Designing a minibinder against a streptococcal 8-oxo-dGTP diphosphatase

The target is 8-oxo-dGTP diphosphatase from Streptococcus: MDFRTKVDQNSFGVRATALIIRDNHIFLGKHEDGFHTIGGAIEVGETSSQAALREMQEEIGITGEIVDLAFVVENQFTADSLKFHNIEFYYIIKPLEEPPTKMVEGKESYPCEWLPLDELDNFDIKPAFLKKALINWDGQLKHIVNKDGED

The starting minibinder, our first template, is: STPDDQLSPAERAERRRRDEARRAKVAVLLAEVDALQAQLAQVQEEARAEGIPGGSPAQRARMRALQDGEGDALKEVERAYRSFQ

Modelled complex:
Amino acid sequence: MDFRTKVDQNSFGVRATALIIRDNHIFLGKHEDGFHTIGGAIEVGETSSQAALREMQEEIGITGEIVDLAFVVENQFTADSLKFHNIEFYYIIKPLEEPPTKMVEGKESYPCEWLPLDELDNFDIKPAFLKKALINWDGQLKHIVNKDGED
Amino acid sequence: STPDDQLSPAERAERRRRDEARRAKVAVLLAEVDALQAQLAQVQEEARAEGIPGGSPAQRARMRALQDGEGDALKEVERAYRSFQ
């Protein structure tokens, strides 16, 4: 059972993200609006690290090794009249197999690319806070609070 | 997303069509969420009225199915708004 629910105009959920990193490169899905991470909703009874690995298997068909929990994020953003309120876990994961050139998410398929970590400024990466968080990450777990439209 | 003043008229028309399609899809999904939440509330009230803690096995199965449907619909809404993050 999935954690996501809606109260009034607020959609609450918990998510886990696989930050798939190898040789100073990060593996991302290429969408029309920029690059997106591998990941998705955490299911009831599942730890966040289990969810990150499951989503990796579901979306790109490979296994990985959890290296670290890099970020725990309180992520709030508004889309049209709906406010999203997510608790998000971001794991550094070493791929144990060669990733494919495409990923699957829901009913959609997207190209995938390796981007060099030292050139992330050149790319539009979603969520928007992630680029700076990765560039500035010092190897220790960071708690991030992201509130779009705050003040 | 690119500000409107940096888009050609054709590009602005295309963005407007995509936004309208997204809003229409989201409206259908949110109506489904509302209906599922109403049905869940009804099953929960029936279980309370019957005095069976947590409901009968059939009621619990129904509540799980409704909750799964709500979660699935809300995940689709989140996917529709991926670019807003």

All structures and outcomes here are computed predictions, untested by experiment.

We begin with K75P/F84N, both in the binder's second helix. Lys75 forms a salt bridge with target Asp2, and binder Phe84 rests on target Phe77 and Ala79. The design is a much poorer predicted binder, and the template stays. No reliable complex emerges, so the new contacts are unknown. Proline may disrupt the helix, and asparagine is a poor substitute for a hydrophobic ring.

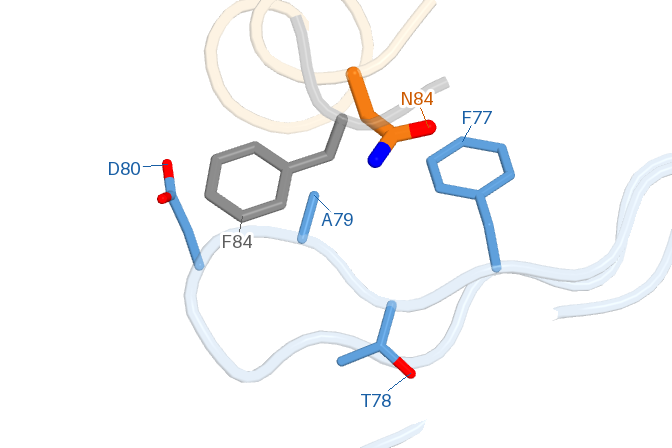
F84N near target Phe77, Ala79 and Asp80, with the old side chain in gray, the new one in orange and target residues in blue. Throughout, dashed lines are the polar contacts of just the one model drawn; the text follows the consensus of the predictions, so the two can differ.

D68E/E78Y alters the same helix. Asp68 only grazes target Met1, while Glu78 makes salt bridges with target Arg4 and Arg15, lies against target Phe84 and hydrogen-bonds to Asn86. The pair is expected to enhance affinity and becomes the template. Glu68 remains peripheral, but Tyr78 packs against the target's Arg4, Arg15, Phe77 and Phe84 and hydrogen-bonds to Arg15. Covering this partly aromatic surface while keeping a polar contact is probably worth more than the salt bridges.

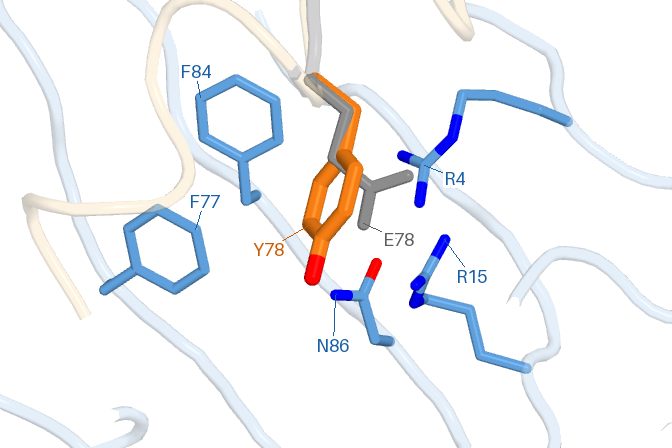
E78Y with target Arg4, Arg15, Phe77, Phe84 and Asn86.

In R18K/K75R, Arg18 of the first helix has no stable partner in the current template, and Lys75 pairs with target Asp2. This design is expected to be a stronger binder, and both mutations are kept. Lys18 forms a salt bridge with target Glu32, while Arg75 preserves the bridge to Asp2 and also leans on target Arg4. Either addition could explain the gain.

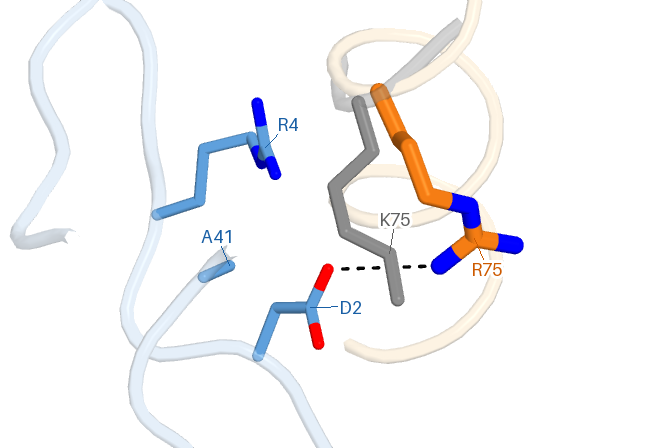
K75R beside target Asp2 and Arg4.

Next comes Y78A/R82N. Tyr78 contacts target Arg15 and Phe84, and Arg82 packs against target His36, pairs with Glu105 and hydrogen-bonds to Tyr110. The change is predicted to be strongly deleterious and is discarded. Ala78 touches only target Arg4, and Asn82 hardly reaches His36. Both side chains seem too short to do the work of those they replace.

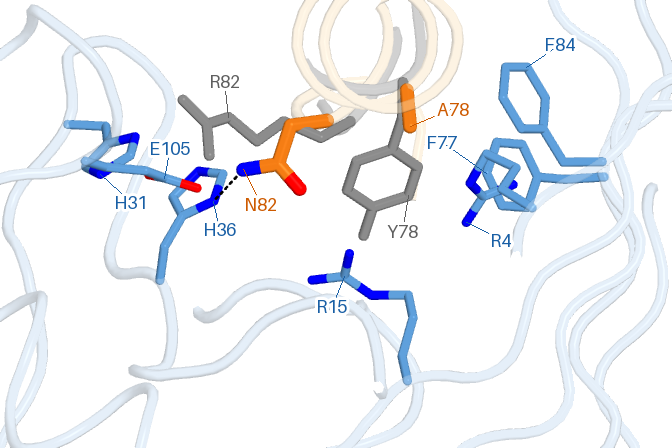
Y78A/R82N with target Arg4, Arg15, His36, Phe84 and Glu105.

E70I/G71N lies opposite the target's N-terminal segment. Glu70 hydrogen-bonds to target Thr5 and the backbone of Lys6, whereas Gly71 scarcely touches Arg4. The result is a better predicted binder, which becomes the template. Ile70 makes little contact, but Asn71 hydrogen-bonds to the backbone of target Asp2 and Arg4 and packs against Asp2 and Phe3. Binder Gln67 also gains contacts with Phe3 and the Arg4 backbone. An amide can both donate and accept hydrogen bonds, so the two amides plausibly hold this segment in place.

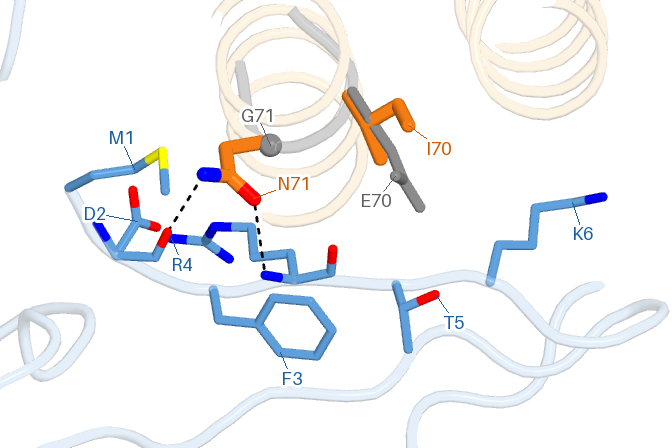
E70I/G71N along target Met1 to Lys6.

N71D/R75K replaces that backbone-binding asparagine and the arginine that contacts target Asp2 and Arg4. It is expected to reduce affinity sharply, so the template is unchanged. Lys75 keeps both partners. Asp71, however, loses the bond to the Arg4 backbone and puts a negative charge near Asp2, and binder Gln67 lets go of Phe3 and Arg4. Charge repulsion and the missing side-chain donor are the likely causes.

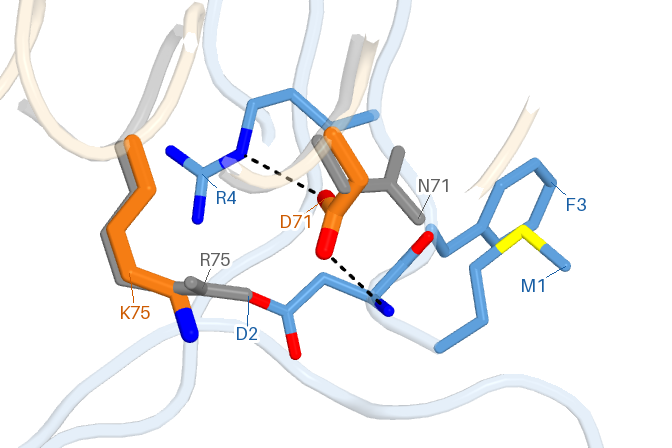
N71D/R75K with target Met1, Asp2, Phe3 and Arg4.

Consider R82K/F84M. Arg82 lies against target His31 and His36 and pairs with Glu105, while binder Phe84 covers target Phe77 and Ala79. We obtain a poorer predicted binder and keep the template. Lys82 retains His36 and the salt bridge but loses His31, and Met84 touches only Ala79. Preserving charge and hydrophobicity is apparently not enough, perhaps because the flat guanidinium and phenyl groups pack better.

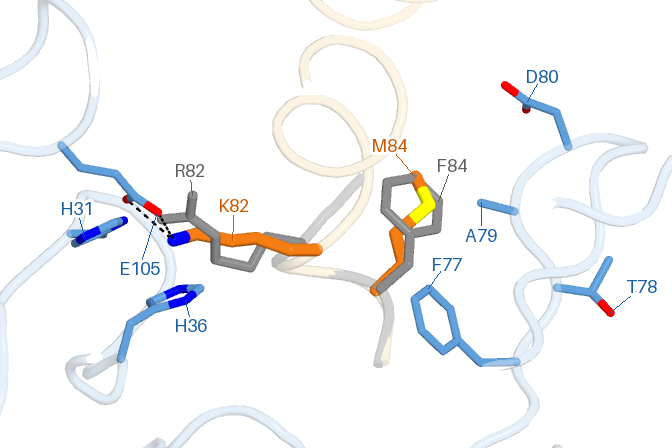
R82K/F84M with target His31, His36, Phe77, Ala79 and Glu105.

In L74Q/S83F, Leu74 lies along target Arg4, Thr5 and Lys6, while Ser83 touches target Asp33 and bonds through its backbone to Lys126. The design is expected to be a far weaker binder and is dropped. Gln74 loses Lys6, as do binder Val33, Asp34 and Gln37. Phe83 trades the serine's partners for target His31 and His36. Leucine may be needed to seat Lys6 against the first helix, though the bulky ring could also shift the binder.

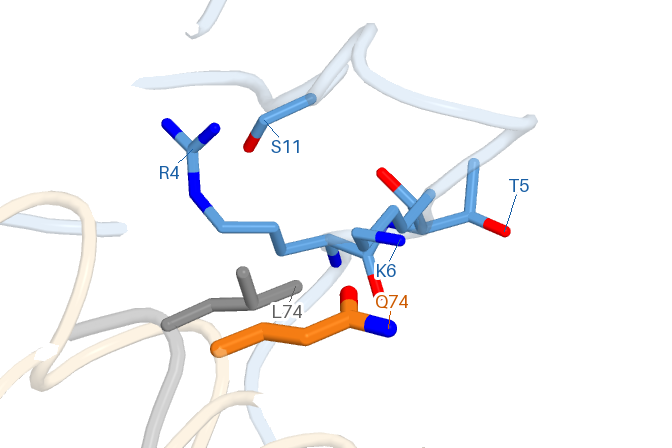
L74Q beside target Arg4, Thr5 and Lys6.

R60Q/R79I replaces Arg60, which has no lasting target contact, and Arg79, which rests against target Glu105. The pair is predicted to be beneficial and is carried forward. Gln60 stays clear of the target, Ile79 only brushes Glu105, and binder Arg82 loses its contact with His31. These contacts do not explain the improvement.

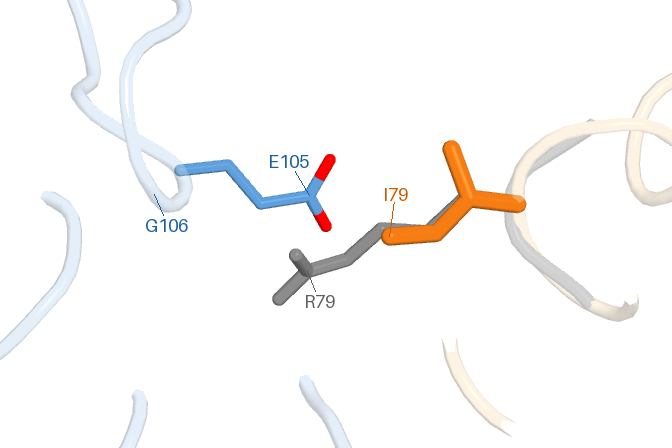
R79I near target Glu105 and Gly106.

With V77I/Y78E, we change Val77, which touches target Phe84, and Tyr78, which spans target Arg15, Phe77 and Phe84. This is expected to reduce affinity greatly, and neither mutation is kept. Ile77 makes only glancing contacts. Glu78 restores the salt bridges to target Arg4 and Arg15 but misses Phe77, again suggesting that ring packing matters more here than complementary charge.

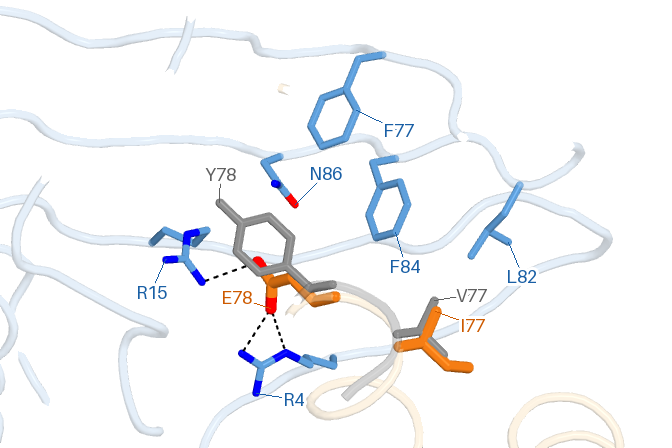
V77I/Y78E with target Arg4, Arg15, Phe77, Leu82 and Phe84.

N71Y/Y81F involves separate patches. Asn71 binds the target's N-terminal backbone, and Tyr81 packs against target Ala79, Asp80, Leu82 and Phe84, with a hydrogen bond to Asp80. It is a much poorer predicted binder, so the template stands. The complex cannot be modelled with confidence. Losing the amide at 71, the hydroxyl at 81, or both could be responsible.

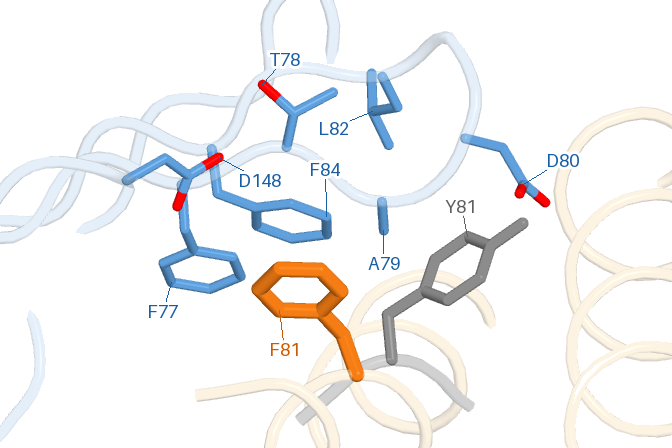
Y81F near target Ala79, Asp80, Leu82 and Phe84.

L74E/Y78W changes the leucine lying along target Arg4 to Lys6 and the tyrosine hydrogen-bonded to target Arg15. The combination is predicted to be highly deleterious and is set aside. Glu74 gains a salt bridge with Arg4 but leaves Thr5 and Lys6, and binder Val33 and Asp34 again lose Lys6. Trp78 keeps the tyrosine's packing without its hydrogen bond. The resemblance to the design containing L74Q points toward a need for leucine, although tryptophan may share the blame.

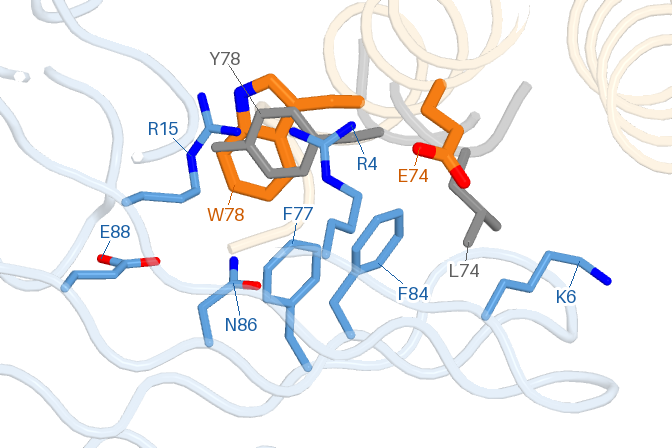
L74E/Y78W with target Arg4, Lys6, Arg15, Phe77 and Phe84.

Y78E/F84E replaces two binder rings that both touch target Phe77. A far weaker binder is expected, and we retain the template. Glu78 pairs with target Arg4 and Arg15, Glu84 touches only Ala79, and binder Gln85 loses its hydrogen bonds to target Asn75 and Ala128. Carboxylates probably cover this hydrophobic patch poorly, loosening the binder's C-terminus.

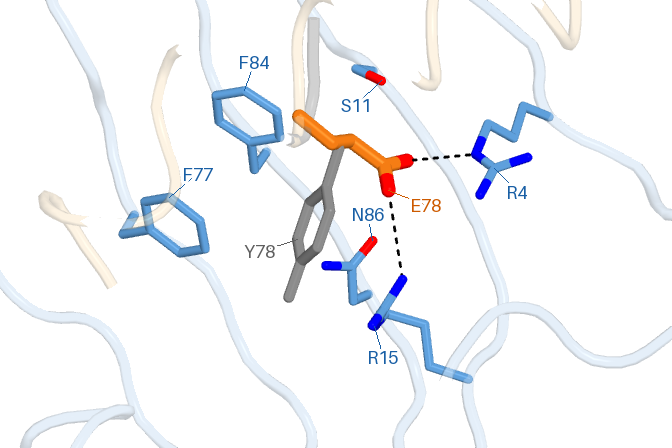
Y78E with target Arg4, Arg15, Phe77 and Phe84.

In K18Y/Q67L, Lys18 pairs with target Glu32, and Gln67 packs against target Met1 and Phe3 while bonding to the Arg4 backbone. The mutations are expected to reduce affinity substantially and are not adopted. Tyr18 finds no stable partner, and Leu67 keeps only Met1. Binder Asn71 also loses Phe3 and its bond to Arg4, suggesting that the two amides support each other. The lost salt bridge may contribute too.

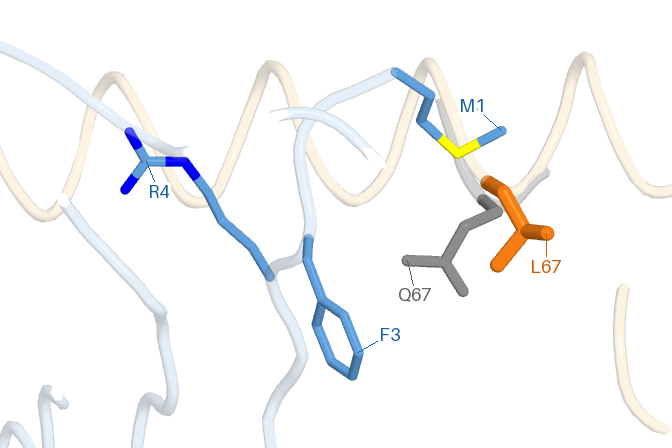
Q67L beside target Met1, Phe3 and Arg4.

L30Y/N71F changes Leu30, which rests on target Lys6 from the first helix, and Asn71, with its bonds to the backbone of target Asp2 and Arg4. This is a considerably poorer predicted binder, leaving the template in place. Tyr30 keeps Lys6 and adds target Leu82. Phe71 packs against target Asp2 and Ala41 but cannot make the amide's hydrogen bonds, and binder Gln67 loses its bond to Arg4. The new packing seems not to compensate.

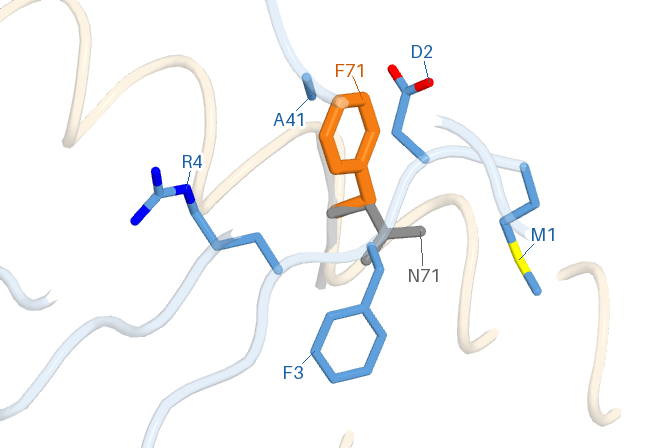
N71F with target Asp2, Phe3, Arg4 and Ala41.

N71Y/R75V replaces the same asparagine along with Arg75, which now lies against target Arg4. The pair is predicted to be strongly deleterious and is not kept. Tyr71 packs along target Met1 to Arg4 without backbone hydrogen bonds, Val75 hardly reaches the target, and binder Val33 and Asp34 lose Lys6. Broad contact at 71 again appears unable to replace well-placed hydrogen bonds, though shortening residue 75 may also hurt.

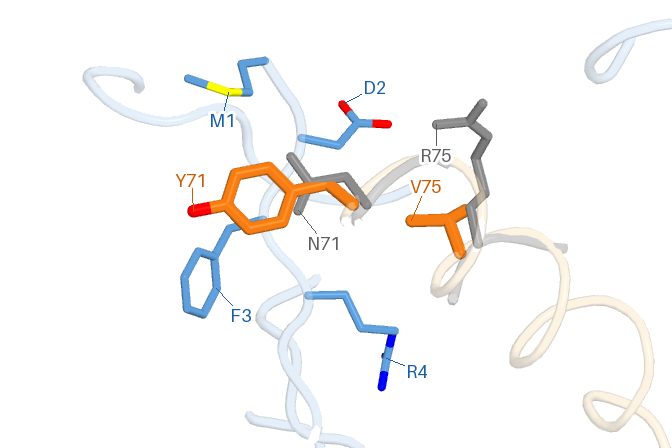
N71Y/R75V with target Met1, Asp2, Phe3 and Arg4.

The best design is therefore the template carrying R18K/R60Q/D68E/E70I/G71N/K75R/E78Y/R79I. It has a confidently modelled interface and is expected to be a much stronger binder than the starting design.

Its sequence is: STPDDQLSPAERAERRRKDEARRAKVAVLLAEVDALQAQLAQVQEEARAEGIPGGSPAQQARMRALQEGINDALREVYIAYRSFQ

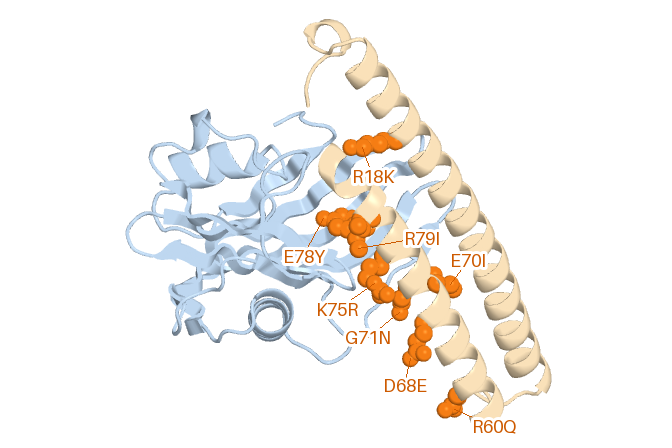
The final complex, with the target in pale blue, the binder in pale orange and side chains that differ from the start as orange spheres.

What does this target want? Because the mutations came in pairs, individual preferences remain inferences, but the predictions favor a second helix that grips both the target's N-terminal segment and its aromatic patch. Along that segment they favor neutral amides, binder Gln67 and Asn71, bonded to the target backbone, with hydrophobic Leu74 and long Arg75 alongside. From the first helix, Leu30, Val33, Asp34 and Gln37 surround target Lys6, while Lys18 and Arg23 pair with target Glu32 and Asp80.

On the patch formed by target Phe77, Ala79 and Phe84, the predictions favor the binder rings Tyr78, Tyr81 and Phe84, with the tyrosines also hydrogen-bonding to target Arg15 and Asp80. Nearby they favor Arg82, which reaches target His36 and Glu105, and the small Ser83. They disfavor acidic or aromatic residues at 71, polar residues at 74, proline or valine at 75, and loss of the rings at 78 and 84. Above all, they do not favor trading hydrophobic packing for salt bridges, even where the target's arginines seem to invite it.